# Design review of a nanobody against a Pasteurellaceae outer membrane protein

The target is an outer membrane protein beta-barrel domain-containing protein from Pasteurellaceae.

Target sequence, possibly a single domain: MKKLAFATLLGFASTAAFAAPVGQTFTGFGVGLDLTSTKYEHVKRATGVGVVVDYGIDYGNHLVGLVEGKVKLNKSKLLDRNDGAGSYAKVDEKWRANVSYLQGYRVLPDLLPYVKVGYSLTKFSGKDGETTNSGSIQRSVSETKGGFNYGFGAKYAVSSNFEVGAEYLRGRIKFDGESLNSNTFGANATYRF

Starting nanobody (VHH), numbered sequentially along the chain: EVQLVESGGGVVQPGGSLRLSCAASGFTVSNYVMYWYRQAAGIERELIASIYGNGSTAYVDSVKGRFTISRDNSENTMYLQMNSLRAEDTGLYYCAKAYSKEFWLILIRNLTYMVWGQGTLVTVSS

Folding the sequences together gives this model.
């Protein structure tokens, strides 16, 4: 059973690699890696390394829609402040997951500009501490926050099974009655089955 | 208009107890990060206890196990129960409201300003 499942998976991947004609570029299952550079308001730029999975559908008339999921694999420090007088504050982004829809227009068989909208879940961990005459006080809180993302990008099919892409996204993570804005540049490489 | 009014201070002997109250108006106490500060003579105000919107709390070492911060949403009031009082606990006690409901925004945006009450005096002496 396990040997058969492994062989089937390997055989499927091999078949998908040879079966993607140019006229069907950007369609079907894709899996890839992405690199991001995200600038949140008031904090330093954070780099991200992640895995992306998507599925593309050709609607005709050069229109391609993709549903995309991403998971950021690395933790990022957003804030690390120390005043040298016993006060400190730290904020980390522990993980982020995104679900998005891409609406593209195949301007060439191998070039797909698109617009993108999506929703993210981000887990933040915040700590601060202070030393006073009465001793020290430390606080630590961790929460998951949702956000909306939108932007644009393009995918380029380097070959029948490999794509590269670049995108620019604006994000808004909503906190109870307030928000944290961000800008993200991303680059990705995707294997298309 | 946002206002905070402390009460419950007084003179007490060492080992005694007091309960301070911080009555709030113009906002809902349970929605904000709230603090108790203490100011002894000749010293800057110092943070001694915090309560967050999710109900978690933090205390400075010298008051852990002796002081308890709490709130009553039906009265829109925060409390500081002070037990086993010592002479070193003497001072003006202030309650304060943080700028934001969200701890992360306080940290990220470096939101240091607060709304303060006028203070209530606690004297621990024999």
């Amino acid at each position: 059973m396990k040997k058969l499942a492994f062989a089937t998976l390997l055989g499927f991947a091999s078949t998908a690699a040879f079966a993607a004609p140019v006229g069907q570029t950007f369609t079907g299952f894709g899996v890839g890696l992405d690199l991001t550079s995200t600038k949140y308001e008031h904090v330093k730029r954070a780099t991200g390394v992640g895995v992306v999975v998507d599925y593309g559908i050709d609607y005709g008339n050069h229109l391609v829609g993709l549903v995309e999921g991403k998971v950021k694999l690395n933790k990022s420090k957003l804030l690390d402040r120390n005043d040298g007088a016993g006060s400190y504050a730290k904020v980390d982004e522990k993980w982020r997951a995104n679900v998005s829809y891409l609406q593209g227009y195949r301007v060439l068989p191998d070039l797909l500009p698109y617009v993108k909208v999506g929703y993210s879940l981000t887990k933040f961990s915040g700590k601060d501490g202070e030393t006073t005459n009465s001793g020290s006080i430390q606080r630590s809180v961790s929460e998951t926050k949702g956000g909306f993302n939108y932007g644009f990008g393009a995918k380029y099919a380097v070959s029948s099974n490999f794509e590269v892409g670049a995108e620019y996204l604006r994000g808004r993570i909503k906190f109870d009655g307030e928000s944290l804005n961000s800008n993200t540049f991303g680059a990705n490489a995707t294997y298309r089955f | 208009e946002v206002q905070l009014v402390e009460s419950g201070g007084g003179v007490v002997q060492p080992g005694g107890s007091l309960r301070l109250s911080c009555a709030a108006s113009g906002f809902t106490v349970s929605n904000y990060v709230m603090y108790w500060y203490r100011q002894a003579a000749g010293i800057e105000r110092e943070l001694i206890a915090s309560i967050y919107g999710n109900g978690s709390t933090a205390y400075v070492d010298s008051v852990k196990g002796r002081f308890t911060i709490s709130r009553d949403n039906s009265e829109n009031t925060m409390y500081l129960q002070m037990n086993s009082l010592r002479a070193e606990d003497t001072g003006l006690y202030y309650c304060a409201k943080a700028y934001s409901k969200e701890f992360w925004l306080i940290l990220i945006r470096n939101l240091t300003y607060m709304v303060w009450g006028q203070g209530t005096l606690v004297t621990v002496s024999s």

All structures and changes in binding described here are predicted, and none has been measured.

## CDR1 and CDR3 around target R139 and F175

The first design changes Y to Q at position 35, in the binder's CDR1, and ranks far lower than the start. Y35 hydrogen-bonds to target R139, and with glutamine the model cannot place the binder reliably. The shorter side chain may fail to fill the space that tyrosine occupies.

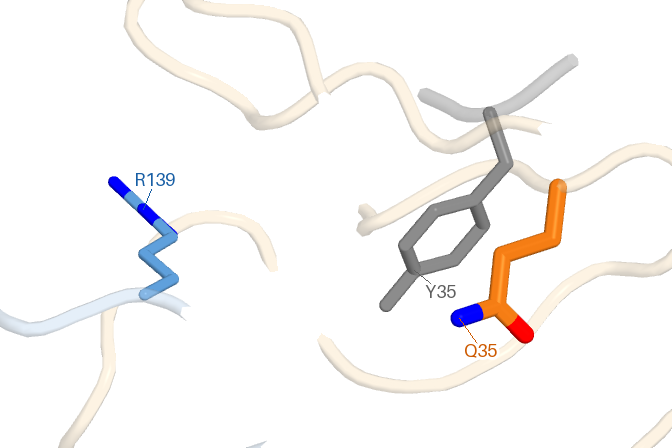
Y to Q at position 35 beside target R139, with the old side chain in gray, the new one in orange and the target in blue. Here and below, any dashes link polar atoms that lie close in one sampled model; some don't hold up in repeat predictions, and the text doesn't count them.

Changing K to Q at position 101, in CDR3, leaves the ranking about level. Both side chains rest against target D176, so the positive charge seems to add little here. K101 stays.

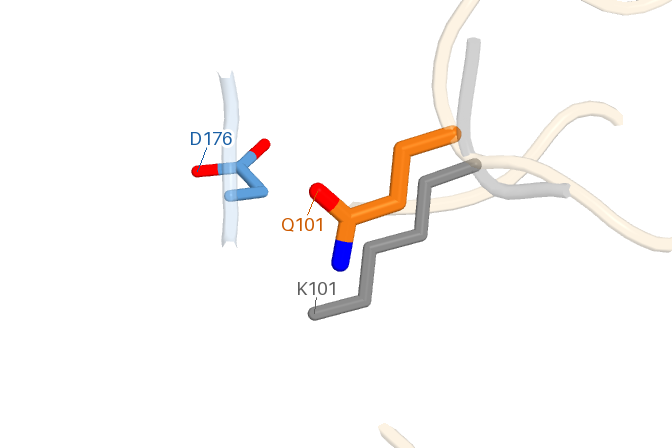
K to Q at position 101, with target D176.

With F to D at position 103, also in CDR3, the design is far less likely to bind, by the model. F103 lies across target G126, K127, D128, R139 and V141, whereas the aspartate version has no dependable docked structure. A small, charged group is probably a poor substitute for a ring covering this much strand surface.

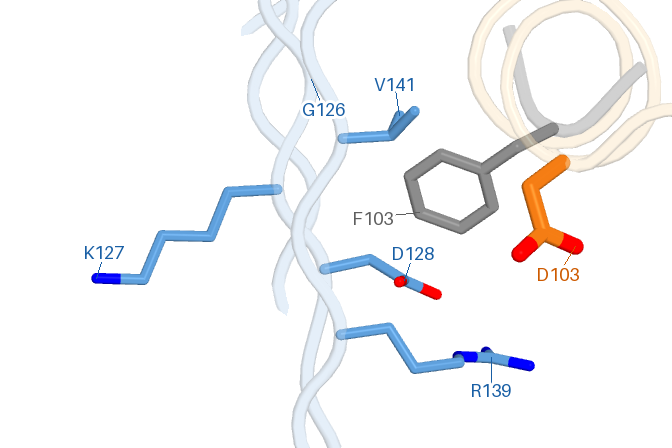
F to D at position 103, with target G126, K127, D128, R139 and V141.

Next door, W to I at position 104 ranks higher and becomes the best design so far. Isoleucine keeps tryptophan's contacts with target F124 and F175 and gives up those with the charged E143 and K145, while binder L105 gains target L180. A compact hydrophobic side chain may fit the two aromatic rings better and let the loop settle.

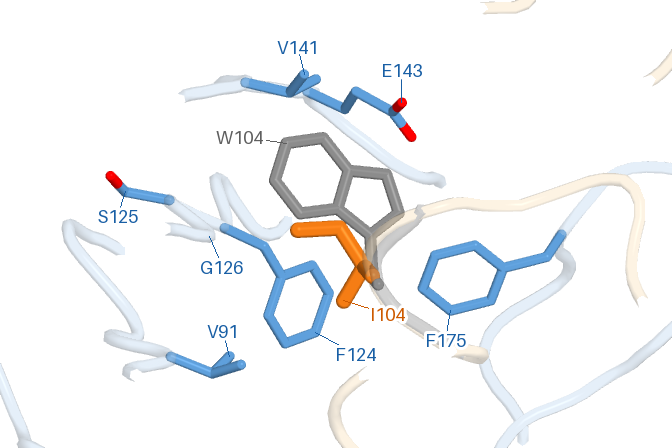
W to I at position 104, with target residues including F124, E143 and F175.

On this new background, Y to A at position 35 ranks lower. Y35 now only grazes target R139, and alanine makes no consistent contact. Binder Y113 picks up a hydrogen bond to R139, but framework E46 loses one to the backbone of target S134. Removing the ring may shift how the binder sits.

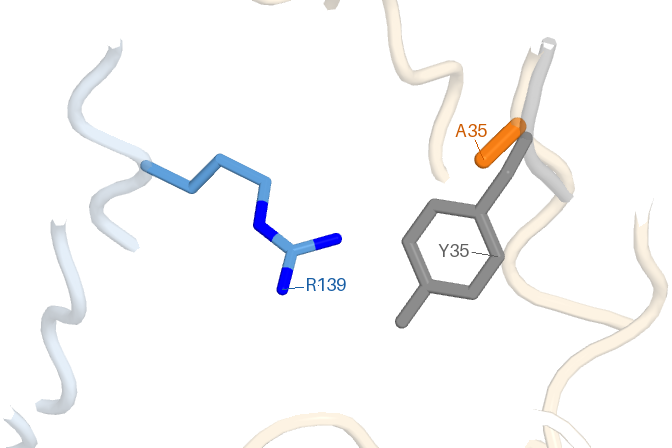
Y to A at position 35, with target R139.

Pairing E to Y at position 102 with I to N at position 104 ranks far lower than the best design so far. The edits remove E102's salt bridge to target K145 and put a polar amide where I104 meets target F124 and F175. No reliable complex is predicted. Lost hydrophobic packing is a plausible cause, but the two edits cannot be separated.

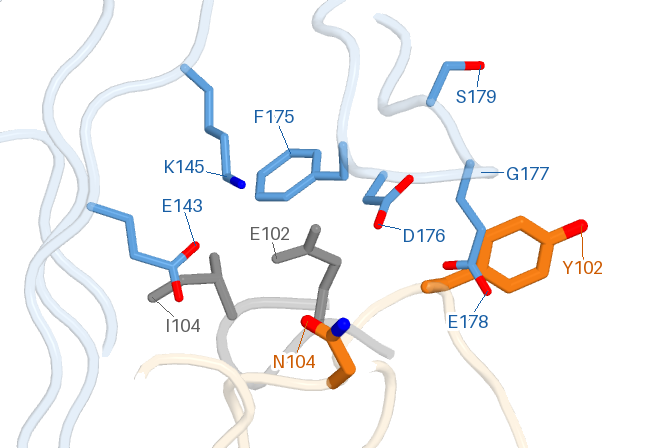
E to Y at position 102 and I to N at position 104, overlaid on the earlier design's pose near target E143, K145, F175 and D176.

The edit Y to F at position 35 makes the design less likely to bind, by the model. Both rings only brush target R139, although framework V60 loses its contact with target I137. The result suggests that the hydroxyl matters, in a way the direct contacts do not explain.

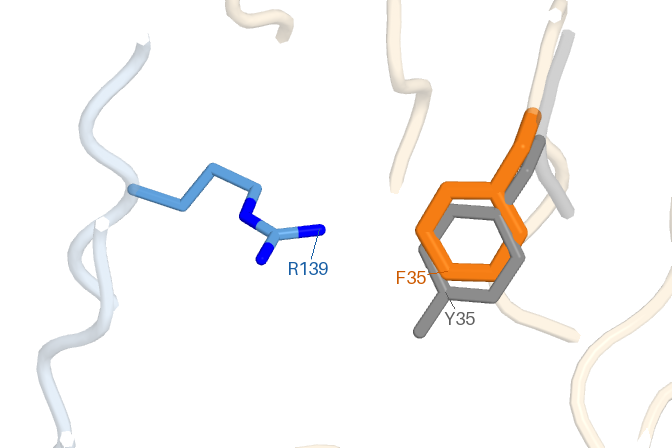
Y to F at position 35, with target R139.

A design combining I to K at position 104 and N to Q at position 110 ranks far lower. Beforehand, these CDR3 residues rest on the target, I104 on F124 and F175 and N110 on R81; afterwards the binder's placement is uncertain. A charge may be unwelcome on the aromatic patch, though the longer amide at 110 could also contribute.

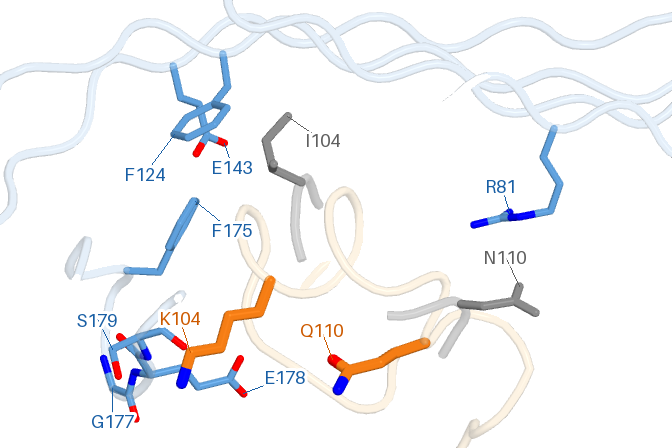
I to K at position 104 and N to Q at position 110, overlaid on the earlier design's pose near target R81, F124 and F175.

Together, Y to R at position 35 and I to L at position 104 drop the design far down the ranking. The model offers no trustworthy arrangement to inspect. Arginine would bring a like charge near target R139, and leucine branches differently from isoleucine against target F124 and F175, so either edit could be responsible.

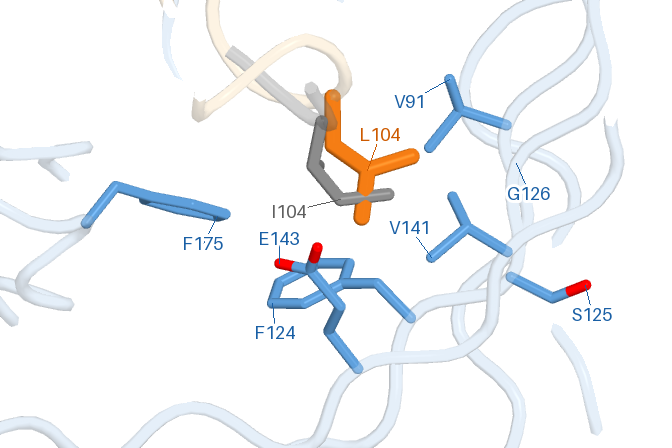
I to L at position 104, with target residues including F124, V141 and F175.

## CDR2 and CDR3 along the target strands

In CDR2, S to D at position 50 ranks about the same and is not carried forward. Serine sits at the edge of contact with target I137 and R139, while aspartate forms a salt bridge with R139. Binder A58 and V60 lose their packing against R139 and I137, respectively, which may cancel the benefit of the new charge pair.

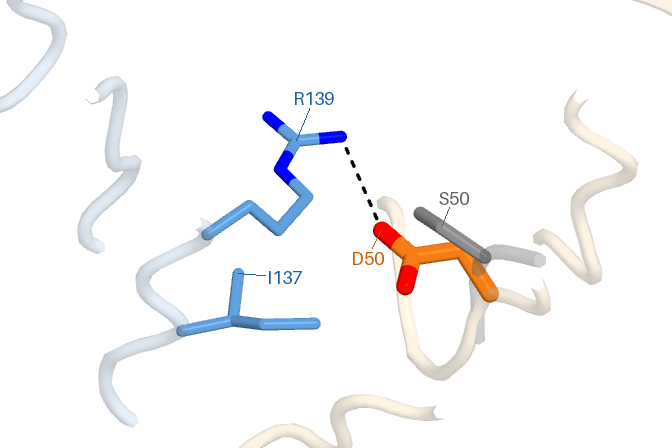
S to D at position 50, with target I137 and R139.

The model rates L to G at position 107, in CDR3, as far less likely to bind. The leucine side chain covers target V91, G126, K127 and D128, and its backbone hydrogen-bonds to target R81. With glycine, no convincing complex emerges, probably because that packing disappears and the loop becomes more flexible.

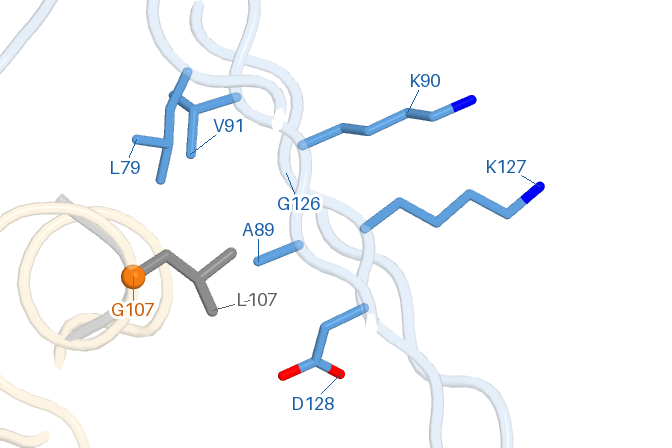
L to G at position 107, with target residues including V91, G126, K127 and D128.

The ranking hardly moves with Y to E at position 59, in CDR2, plus L to Y at position 105, in CDR3. Position 59 remains peripheral to target S136 and I137. Y105 keeps contact with target F175 and E178 and adds a hydrogen bond to E178, but loses L180. Binder R109 also loses its salt bridges to target E41 and E178. Gains and losses appear to balance, and neither edit is kept.

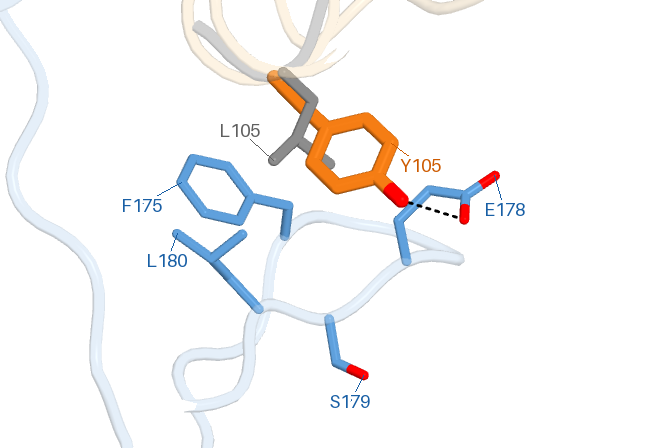
L to Y at position 105, with target F175, E178, S179 and L180.

Changing E to S at position 102 ranks higher, and this becomes the best design so far. E102 pairs with target K145 but also sits close to the acidic E143 and D176. Serine gives up the salt bridge and hydrogen-bonds to E143. The backbone of binder F103 now bonds to E143 too, and I104 gains packing against target S125 and E143. Relieving the repulsion probably lets CDR3 lie closer to the strand.

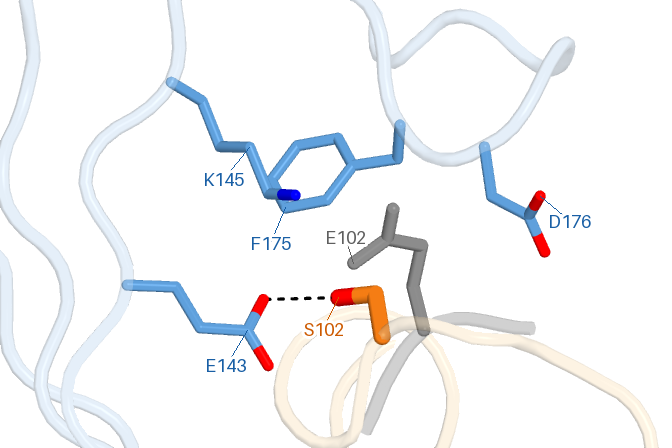
E to S at position 102, with target E143, K145, F175 and D176.

## CDR2 and the CDR3 flank near target E41 to V43

With Y to Q at position 52 and I to E at position 108, the design ranks lower. Position 52 trades packing against target R139 and V141 for a hydrogen bond to the backbone of target S140. I108 sits among target V43, V91 and L180, whereas glutamate leaves that hydrophobic patch and only skims target L79 and R81. Binder F103 and I104 also lose contacts. Both edits sacrifice packing that new hydrogen bonds apparently do not replace, and neither can be blamed alone.

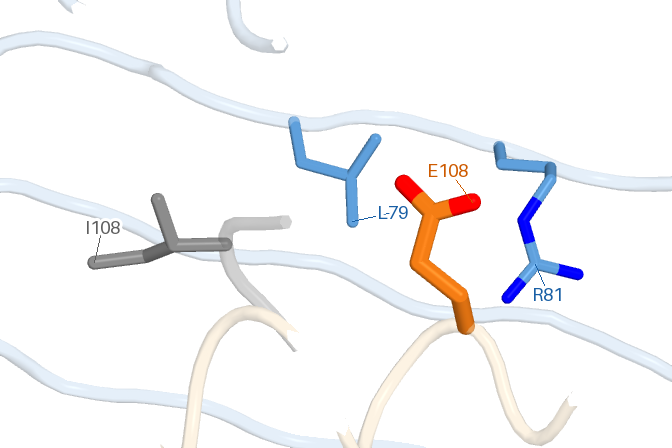
I to E at position 108, with the old binder overlaid on the new pose near target L79 and R81.

Combining N to F at position 54 with R to M at position 109 makes the design more likely to bind, by the model, and both edits are carried forward. N54 lightly touches target V141 and S142, while F54 has no stable target contact. M109 gives up arginine's salt bridges to target E41 and E178 and only grazes H42. These contacts do not explain the gain. It may be indirect, since binder S50 now hydrogen-bonds to target R139, and Y52 to the backbone of target S140.

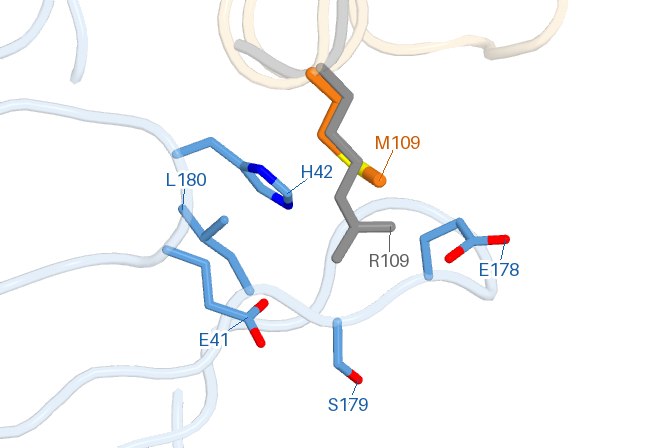
R to M at position 109, with target E41, H42, E178, S179 and L180.

Reversing one edit, M to R at position 109, gives an essentially unchanged ranking, so M109 stays. The salt bridges to target E41 and E178 return without a clear benefit, perhaps because pairing these charges only repays the cost of taking them out of water. This points to F54 as the likelier source of the preceding gain.

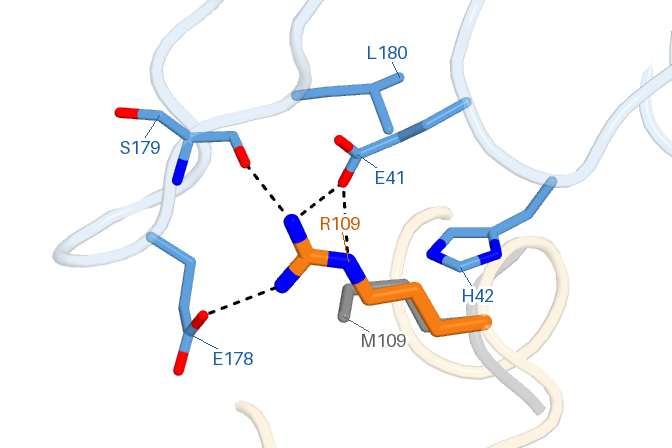
M to R at position 109, with target E41, H42, E178, S179 and L180.

When G to K at position 53 accompanies M to R at position 109, the design ranks lower. G53 scarcely meets target V141, whereas lysine forms a salt bridge with target D176, and R109 again pairs with target E41 and E178. However, the hydrogen bonds from binder S50 and Y52 disappear. Since R109 alone is about neutral, K53 is the likely cause, perhaps by displacing CDR2.

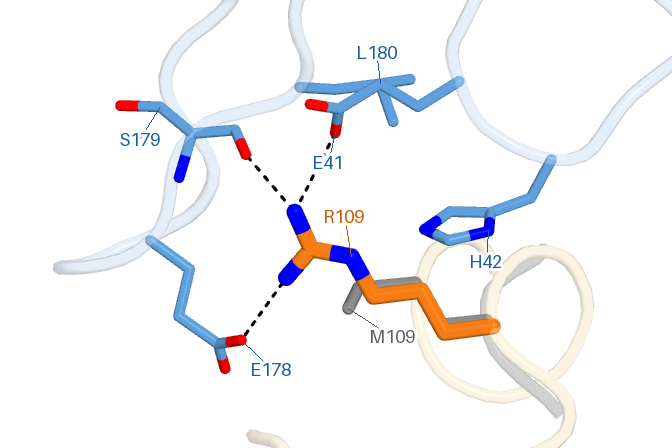
M to R at position 109, shown near target E41, H42 and E178.

## The whole interface

The best design overall carries N to F at position 54, E to S at position 102, W to I at position 104 and R to M at position 109. It ranks far higher than the start, and its interface is predicted with confidence.

Final sequence: EVQLVESGGGVVQPGGSLRLSCAASGFTVSNYVMYWYRQAAGIERELIASIYGFGSTAYVDSVKGRFTISRDNSENTMYLQMNSLRAEDTGLYYCAKAYSKSFILILIMNLTYMVWGQGTLVTVSS

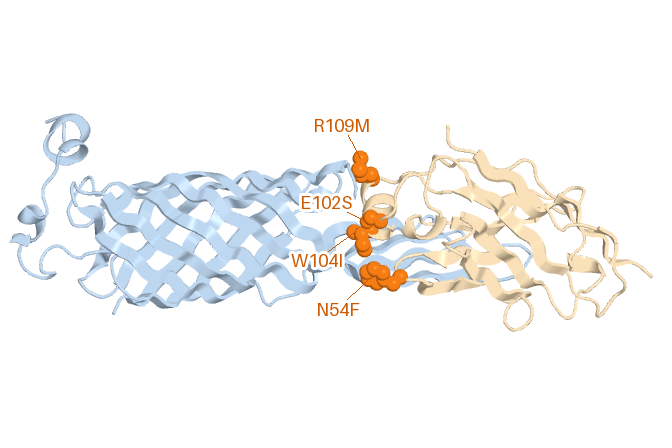
The whole final complex, with the target in pale blue, the binder in pale orange and the side chains that differ from the start as orange spheres.

The predictions favor a binder that lays hydrophobic CDR3 side chains across the target's strands: an aromatic ring at 103 over target K127, D128, R139 and V141, isoleucine at 104 against F124 and F175, and leucine at 107 against V91. I108 probably belongs with them, although it is changed only in a paired edit. Position 102 does best with a small, neutral hydrogen-bonding residue beside target E143.

Outside CDR3, the model prefers tyrosine at 35 to every alternative tried, and favors a CDR2 with G53 and F54 in which S50 and Y52 reach target R139 and S140. Framework R38, E46 and V60 to S62 hold the target stretch from T132 to S136, though no edit tests them. Positions 101 and 109 tolerate the neutral replacements tried.

The predictions argue against charged or polar groups at the hydrophobic positions, glycine at 107 and an acid at 102. They also give little reason to chase salt bridges, since adding them at binder positions 50, 53 or 109 does not raise the ranking.